The starting design was a 63-residue helical minibinder, modelled against a dinitrogenase iron-molybdenum cofactor biosynthesis domain-containing protein from Ignavibacteria.

Target sequence: MTIALAVETDSFDSELSDVFGRCKYLLIYNSEDQSEKIIPNPFAAAFDGAGIQTSQLLIENNCDVLIVSKIGNQALIFLESVGIKVYKSNKDKAQSVIELFNKGKLEEMNFPNDLKRGRRKRYRNRGKF

Starting binder sequence: SLEEYVRFFYERLAKYPMSPEFKAILAPFLGEEFYERYGGSLSDEEFEREAEEFFEDFLRDPE

Structure prediction before any mutation:
Amino acid sequence: MTIALAVETDSFDSELSDVFGRCKYLLIYNSEDQSEKIIPNPFAAAFDGAGIQTSQLLIENNCDVLIVSKIGNQALIFLESVGIKVYKSNKDKAQSVIELFNKGKLEEMNFPNDLKRGRRKRYRNRGKF
Amino acid sequence: SLEEYVRFFYERLAKYPMSPEFKAILAPFLGEEFYERYGGSLSDEEFEREAEEFFEDFLRDPE
Repeated sequence: MTIALAVETDSFDSELSDVFGRCKYLLIYNSEDQSEKIIPNPFAAAFDGAGIQTSQLLIENNCDVLIVSKIGNQALIFLESVGIKVYKSNKDKAQSVIELFNKGKLEEMNFPNDLKRGRRKRYRNRGKF
Repeated sequence: SLEEYVRFFYERLAKYPMSPEFKAILAPFLGEEFYERYGGSLSDEEFEREAEEFFEDFLRDPE
């Protein structure tokens, strides 16, 4: 399982960033071999679409999970559509956040139901979408 | 058609620093989202106006 965390520094002691698309770095953790790497986010200062552009990095690195403090609705909807699960965490050190995730203590974020685009997250149960 | 919507969005994504592989994933997503909202009922002029506005609103989301 490949897990991405949005972080502020290029250190494994980094805290989570406030907002996914504006994070300075992604910490990428592989739970099978406990390897870690940190990559810079070149889209952090993008004028618009920072979350969508940052999502490229998740796909390029075959991430299965993203852990963030905040994320925009459009990025969340898109990531769900490509099978990347998004979990919410309070800002804390990345290592503590990984421990909470491994203990099942983080809650998966859901696309807001009928309030945003008129779509339900669970339309698949009815054979739509 | 949905194929025309996907092509429209693919062309608009060209101004962003996105790989061809990423655009090939994102453009169909945008086309499907737009189609769910409007279907195929728009005139050519309505389509261009609404699709451009939809695209700009989509990218305006700051996170």

The binder's second helix laid F22, I25, L26 and F29 across a hydrophobic patch formed by target I52, I59, I77 and F78. In the preceding loop, binder Y16 hydrogen-bonded to target D48, and the backbone bonded to target Q56. The third helix contributed F58 and L59, and a short tail ran past target G72 and Q74 to target V19. All structures and effects on binding described here were computed, not measured. Each design was compared with the parent sequence, meaning the best one found up to that point.

Carrying S19→D, the complex was predicted to be less stable than with the parent sequence. Binder position 19 kept its backbone hydrogen bond to target Q56, but the aspartate put a negative charge near target E60. Binder P17 and M18 also lost their contacts with target Q56, so repulsion may have unsettled the loop. Serine stayed.

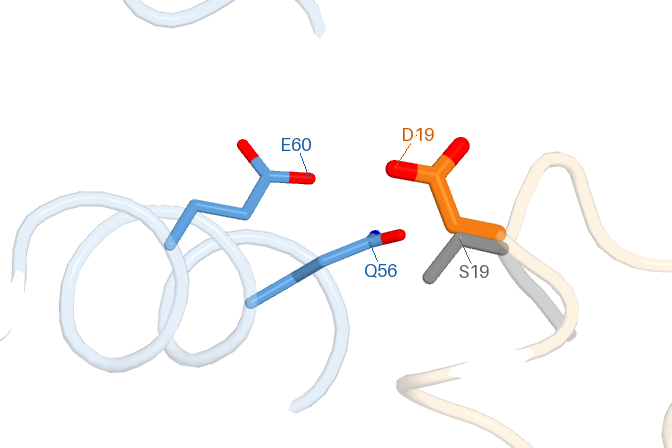
S19→D beside target Q56 and E60, with the old side chain in gray, the new one in orange and target residues in blue. Dashes in these pictures mark polar contacts in a single prediction; some don't hold up in repeat predictions, and the text doesn't count them.

With F58→L, the binder was expected to grip the target far worse. In the third helix, the phenylalanine had rested against target I52 and Q74, whereas leucine reached only the glutamine. Although still hydrophobic, the smaller side chain apparently could not fill the space the ring had occupied, and the edit was dropped.

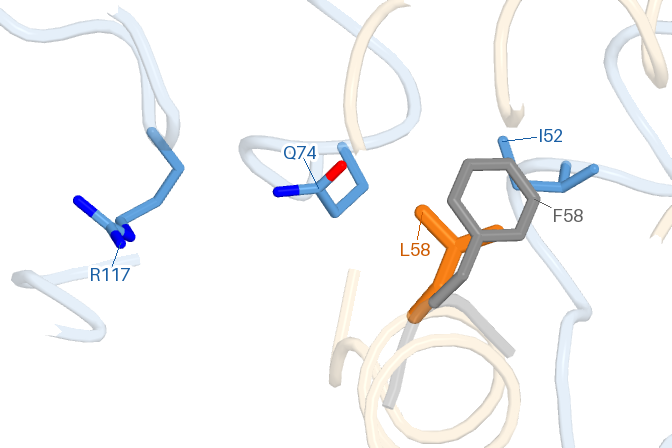
F58→L with target I52, Q74 and R117.

Swapped into the parent sequence together, F22→L, E36→K and P62→A impaired predicted binding. Binder L22 still met target Q56 and F78 but lost the ring's contacts with target I52 and I59. Binder position 36 had no lasting contact with either charge. The pose shifted, and in the tail A62 formed backbone hydrogen bonds to target A50 and G51. Lost hydrophobic packing plausibly outweighed that gain, though the edits were not tested separately. None was kept.

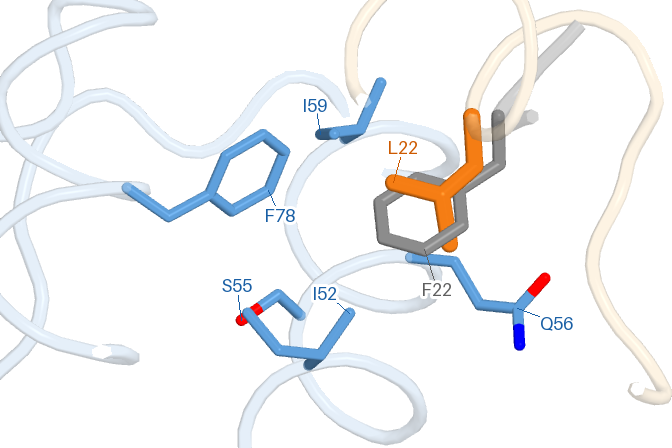
F22→L among target I52, S55, Q56, I59 and F78.

For the design combining P17→L, F58→R and L59→S, the computed verdict was a severely impaired binder. No reliable pose emerged, leaving only the old contacts to reason from. Binder P17 had lain against target F43 and Q53, binder F58 had covered target I52, and the backbone of binder L59 had bonded to target G49. Loosening the loop, placing a charge on a hydrophobic surface or losing the leucine could each have contributed.

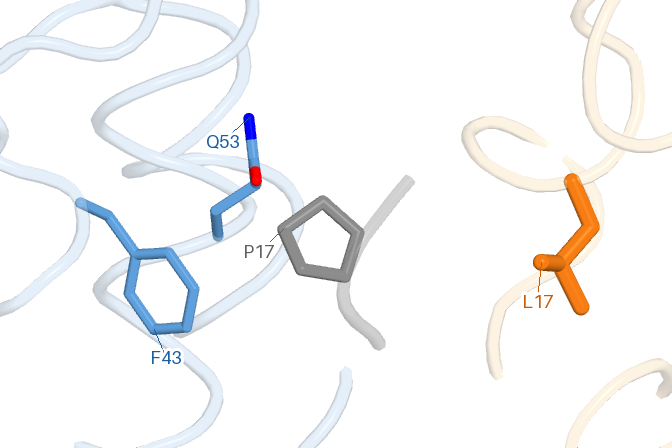
P17→L, overlaid on the earlier design's pose, near target F43 and Q53.

As for M18→H, F58→R and E63→Y, this design was predicted to bind far worse, and it could not be placed confidently on the target either. In the parent sequence, M18 had touched target Q56 and E63 had touched target V19. This design and the previous one, both discarded, shared F58→R. That made the arginine a reasonable suspect, although it was never tried alone.

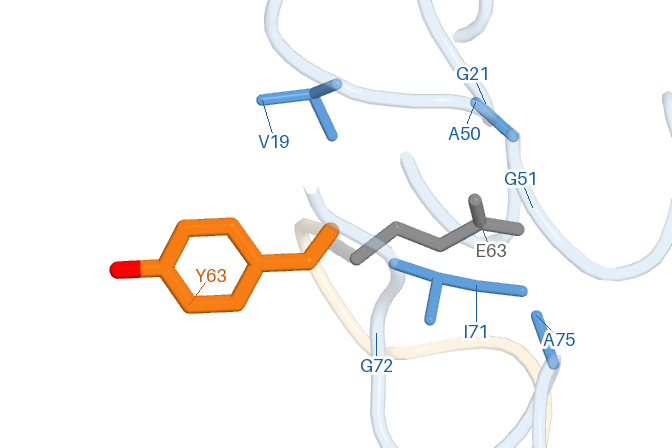
E63→Y with surrounding target residues, including V19, G21, I71 and G72.

The calculation placed L59→M above the parent sequence. At this position near the end of the third helix, both residues made the same backbone hydrogen bond to target G49, so the contacts did not explain the gain. Flexible, unbranched methionine may simply have fitted more easily beside the target's loop. M59 was carried forward.

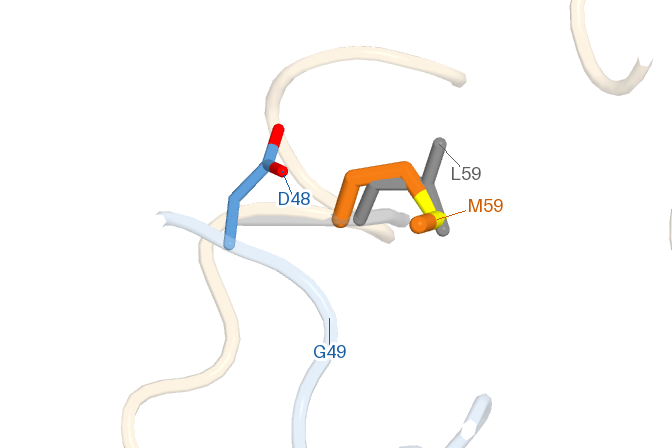
L59→M beside target D48 and G49.

Carrying R37→E, the modelled complex appeared about as stable as that of the new parent sequence. Neither side chain at this second-helix position held a steady contact with the target, which probably explained why even a charge reversal mattered so little. Arginine was retained.

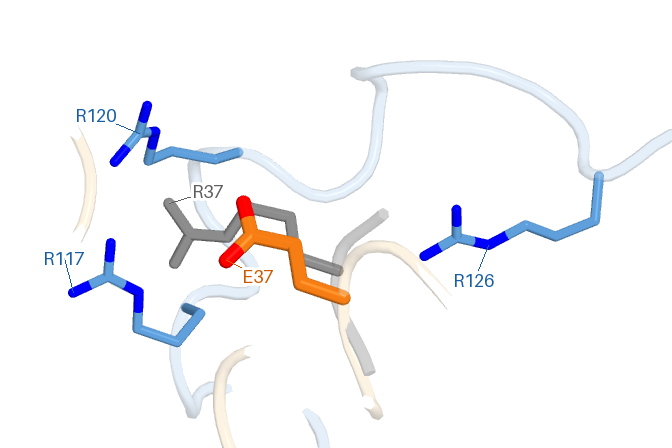
R37→E with target R117, R120 and R126.

With P62→N, the binder gripped the target better in the prediction. Proline had only grazed target R22. Asparagine settled against target R22, D48 and A50 and hydrogen-bonded to the backbone of target G49 and A50. The pose shifted, and binder E63 gained a backbone bond to target F20. Unlike proline, asparagine can donate hydrogen bonds and leaves the chain freer to turn, which likely suited this stretch of exposed target backbone. N62 joined M59 in the parent sequence.

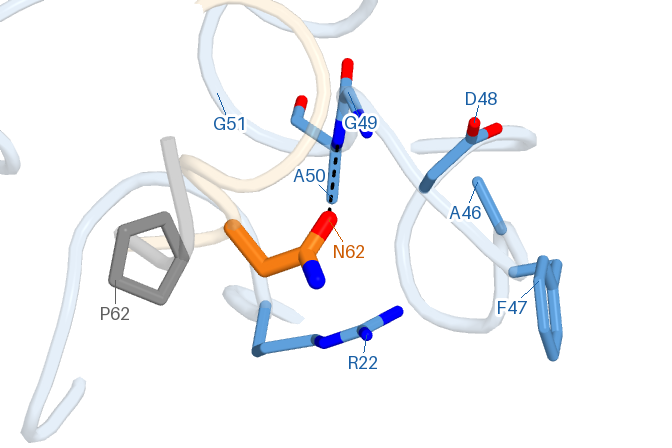
P62→N with target R22 and the target segment from A46 to G51.

Introduced together, S19→D, I25→F and E33→L sharply weakened predicted binding. Binder D19 again sat near target E60, and binder P17 again lost its bond to target Q56. In a shifted pose, binder F25 kept target F78 but traded target I59 for V82, while binder position 33 only brushed the target before and after. The aspartate had already been unfavorable alone and probably bore part of the blame, but the other edits' share was unresolved. All were dropped.

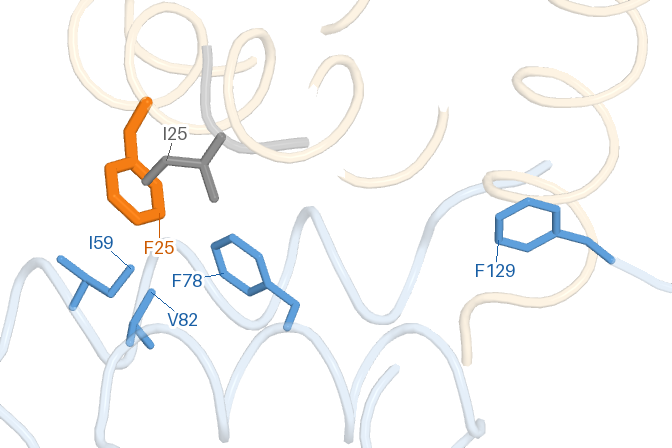
I25→F with target I59, F78, V82 and F129.

The computed verdict on E63→Q was an equivalent binder. The binder's last residue still leaned on target V19 and kept its backbone bond to target G72. It gained contact with target I71 while losing backbone bonds to target F20 and G21. The side chain's charge seemed dispensable, and the parent sequence stood.

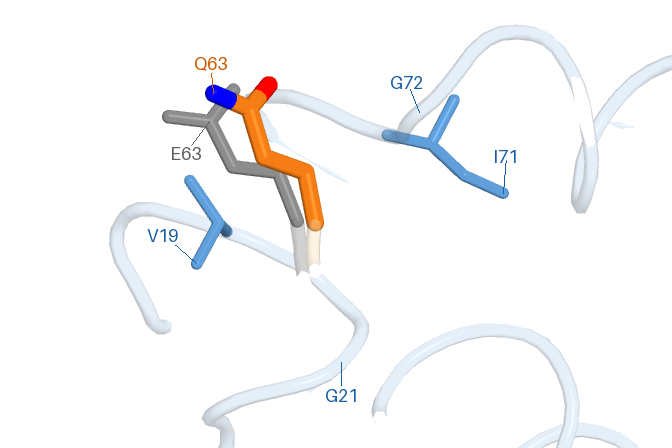
E63→Q near target V19, G21, I71 and G72.

When it came to E63→D, the design was expected to bind about as well as the parent sequence. The shorter acid retained contact with target V19 and the backbone bonds to target F20 and G21, though not to target G72. This position appeared to work mainly through its main chain, tolerating several polar side chains. Glutamate remained.

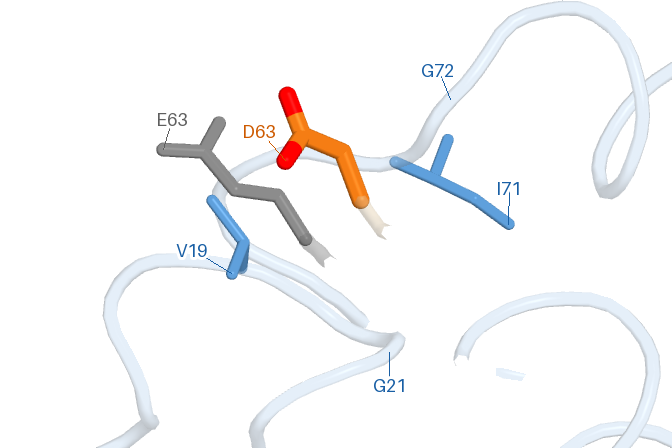
E63→D near target V19, G21, I71 and G72.

Evaluation of F22→Y, E33→R and E63→Q put predicted binding above that of the parent sequence. Binder Y22 kept an aromatic ring against target Q56, I59 and F78, reached target S55, and hydrogen-bonded to the backbone of target I52. Where binder E33 had hardly reached target I77, the longer arginine lay against it and hydrogen-bonded to target Q74. Binder Q63 stayed on target V19. Since E63→Q had been neutral alone, the gain probably came from tyrosine, arginine or both, each pairing packing with a polar bond at the edge of the hydrophobic patch. All three edits were carried forward.

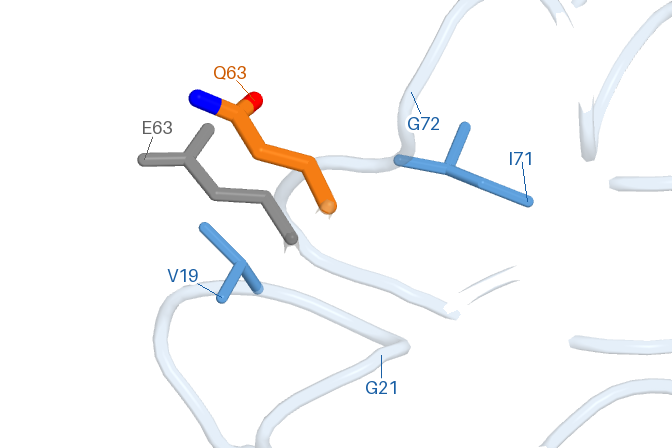
E63→Q in the combined design, with target V19, G21, I71 and G72.

Carrying Y35→E, the complex was computed to be about as stable as before. Neither residue at this second-helix position engaged the target steadily, so removing the ring presumably cost the interface nothing. The edit was not adopted.

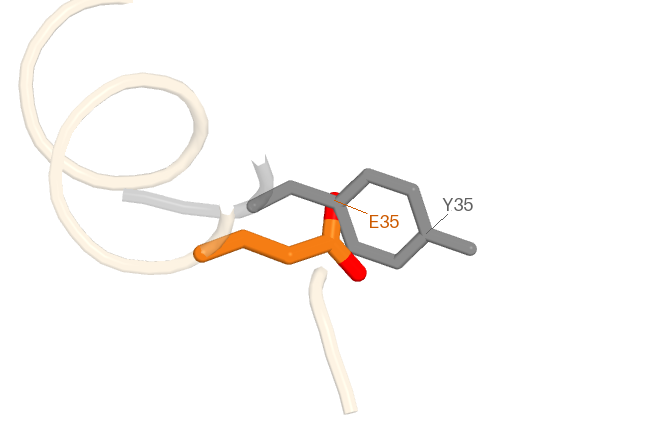
Y35→E, with no target residue close enough to be drawn.

With L26→V, R37→E and Y38→F, the binder's predicted grip was about the same. Though smaller, binder V26 still reached target I52 and F78. Binder positions 37 and 38 gave up only glancing contacts with target N125 and R124. Elsewhere, binder M18 and Y22 gained packing against target I52, while binder D61 lost its bonds to the backbone of target N73 and Q74. These changes may have balanced out, and the parent sequence was unchanged.

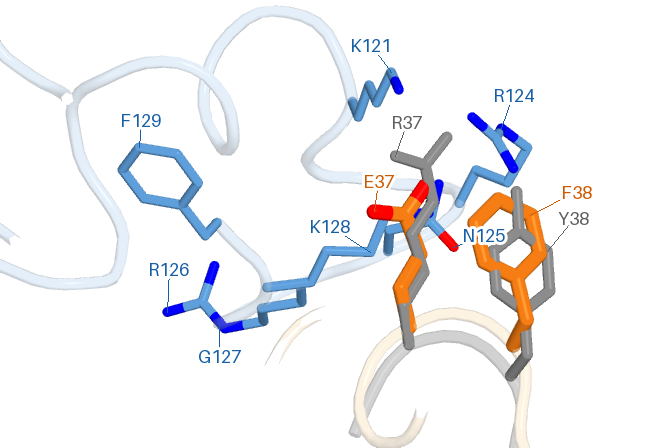
R37→E and Y38→F with target K121 and the target segment from R124 to F129.

Swapped into the parent sequence, Y16→I, R33→Q and Q63→E greatly impaired modelled binding. Binder I16 touched target Q53, but the tyrosine's packing and hydrogen bond with target D48 were gone, and neighboring binder P17 lost hold of target F43 and Q56. Binder Q33 lacked the bond to target Q74 and only skimmed target I77. Binder E63 formed a salt bridge with target R22, which did not rescue the design. Because glutamate and glutamine had been interchangeable there earlier, the edits at 16 and 33 were the likelier causes. None was kept.

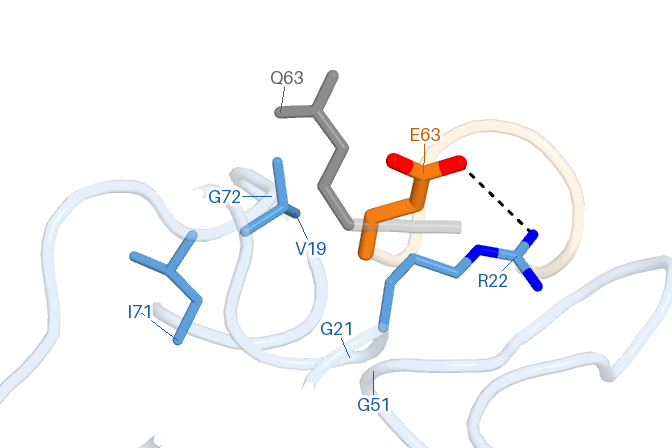
Q63→E with target V19, G21, R22, G51, I71 and G72.

For Y16→H, the predicted verdict was a much poorer binder, and the edit was rejected. No dependable pose was found, so the histidine's contacts could not be read. Here a single edit isolated the position's importance. Histidine is also aromatic and polar, but it is shorter and probably could not reproduce the way tyrosine both rested on target D48 and hydrogen-bonded to it.

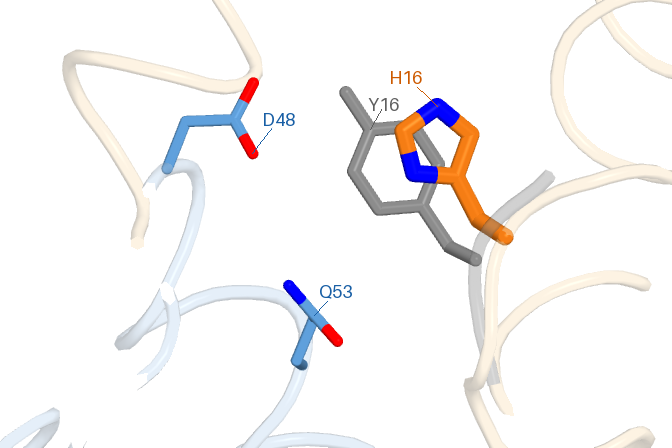
Y16→H, overlaid on the earlier design's pose, near target D48 and Q53.

The best design overall carried F22→Y, E33→R, L59→M, P62→N and E63→Q. It was predicted to bind far better than the starting design, and its interface was modelled with confidence.

Final binder sequence: SLEEYVRFFYERLAKYPMSPEYKAILAPFLGERFYERYGGSLSDEEFEREAEEFFEDFMRDNQ

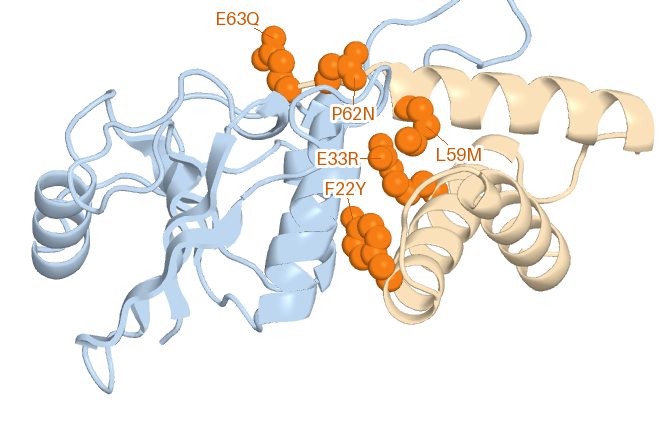
The whole final complex, with the target in pale blue, the binder in pale orange and side chains that differ from the start as orange spheres.

Against this target, the predictions favored covering the patch around target I52 and F78 with aromatic rings at binder positions 22 and 58, supported by hydrophobic residues at 25, 26 and 29. Around that core, they favored side chains that both packed and hydrogen-bonded: binder Y16 at target D48, binder N62 along the backbone of target G49 and A50, and binder Y22 and R33, introduced together, at target I52 and Q74 respectively. Methionine was preferred to leucine at binder position 59, where it lay against target D48 and I52 in the final model. Binder positions 35 and 37 tolerated glutamate, and 63 accepted glutamate, glutamine or aspartate. The predictions argued against an acid at binder position 19 beside target E60, against replacing binder Y16, and against exchanging the ring at binder position 58, and probably 22, for a smaller aliphatic side chain. A positive charge at binder position 58 also looked best avoided.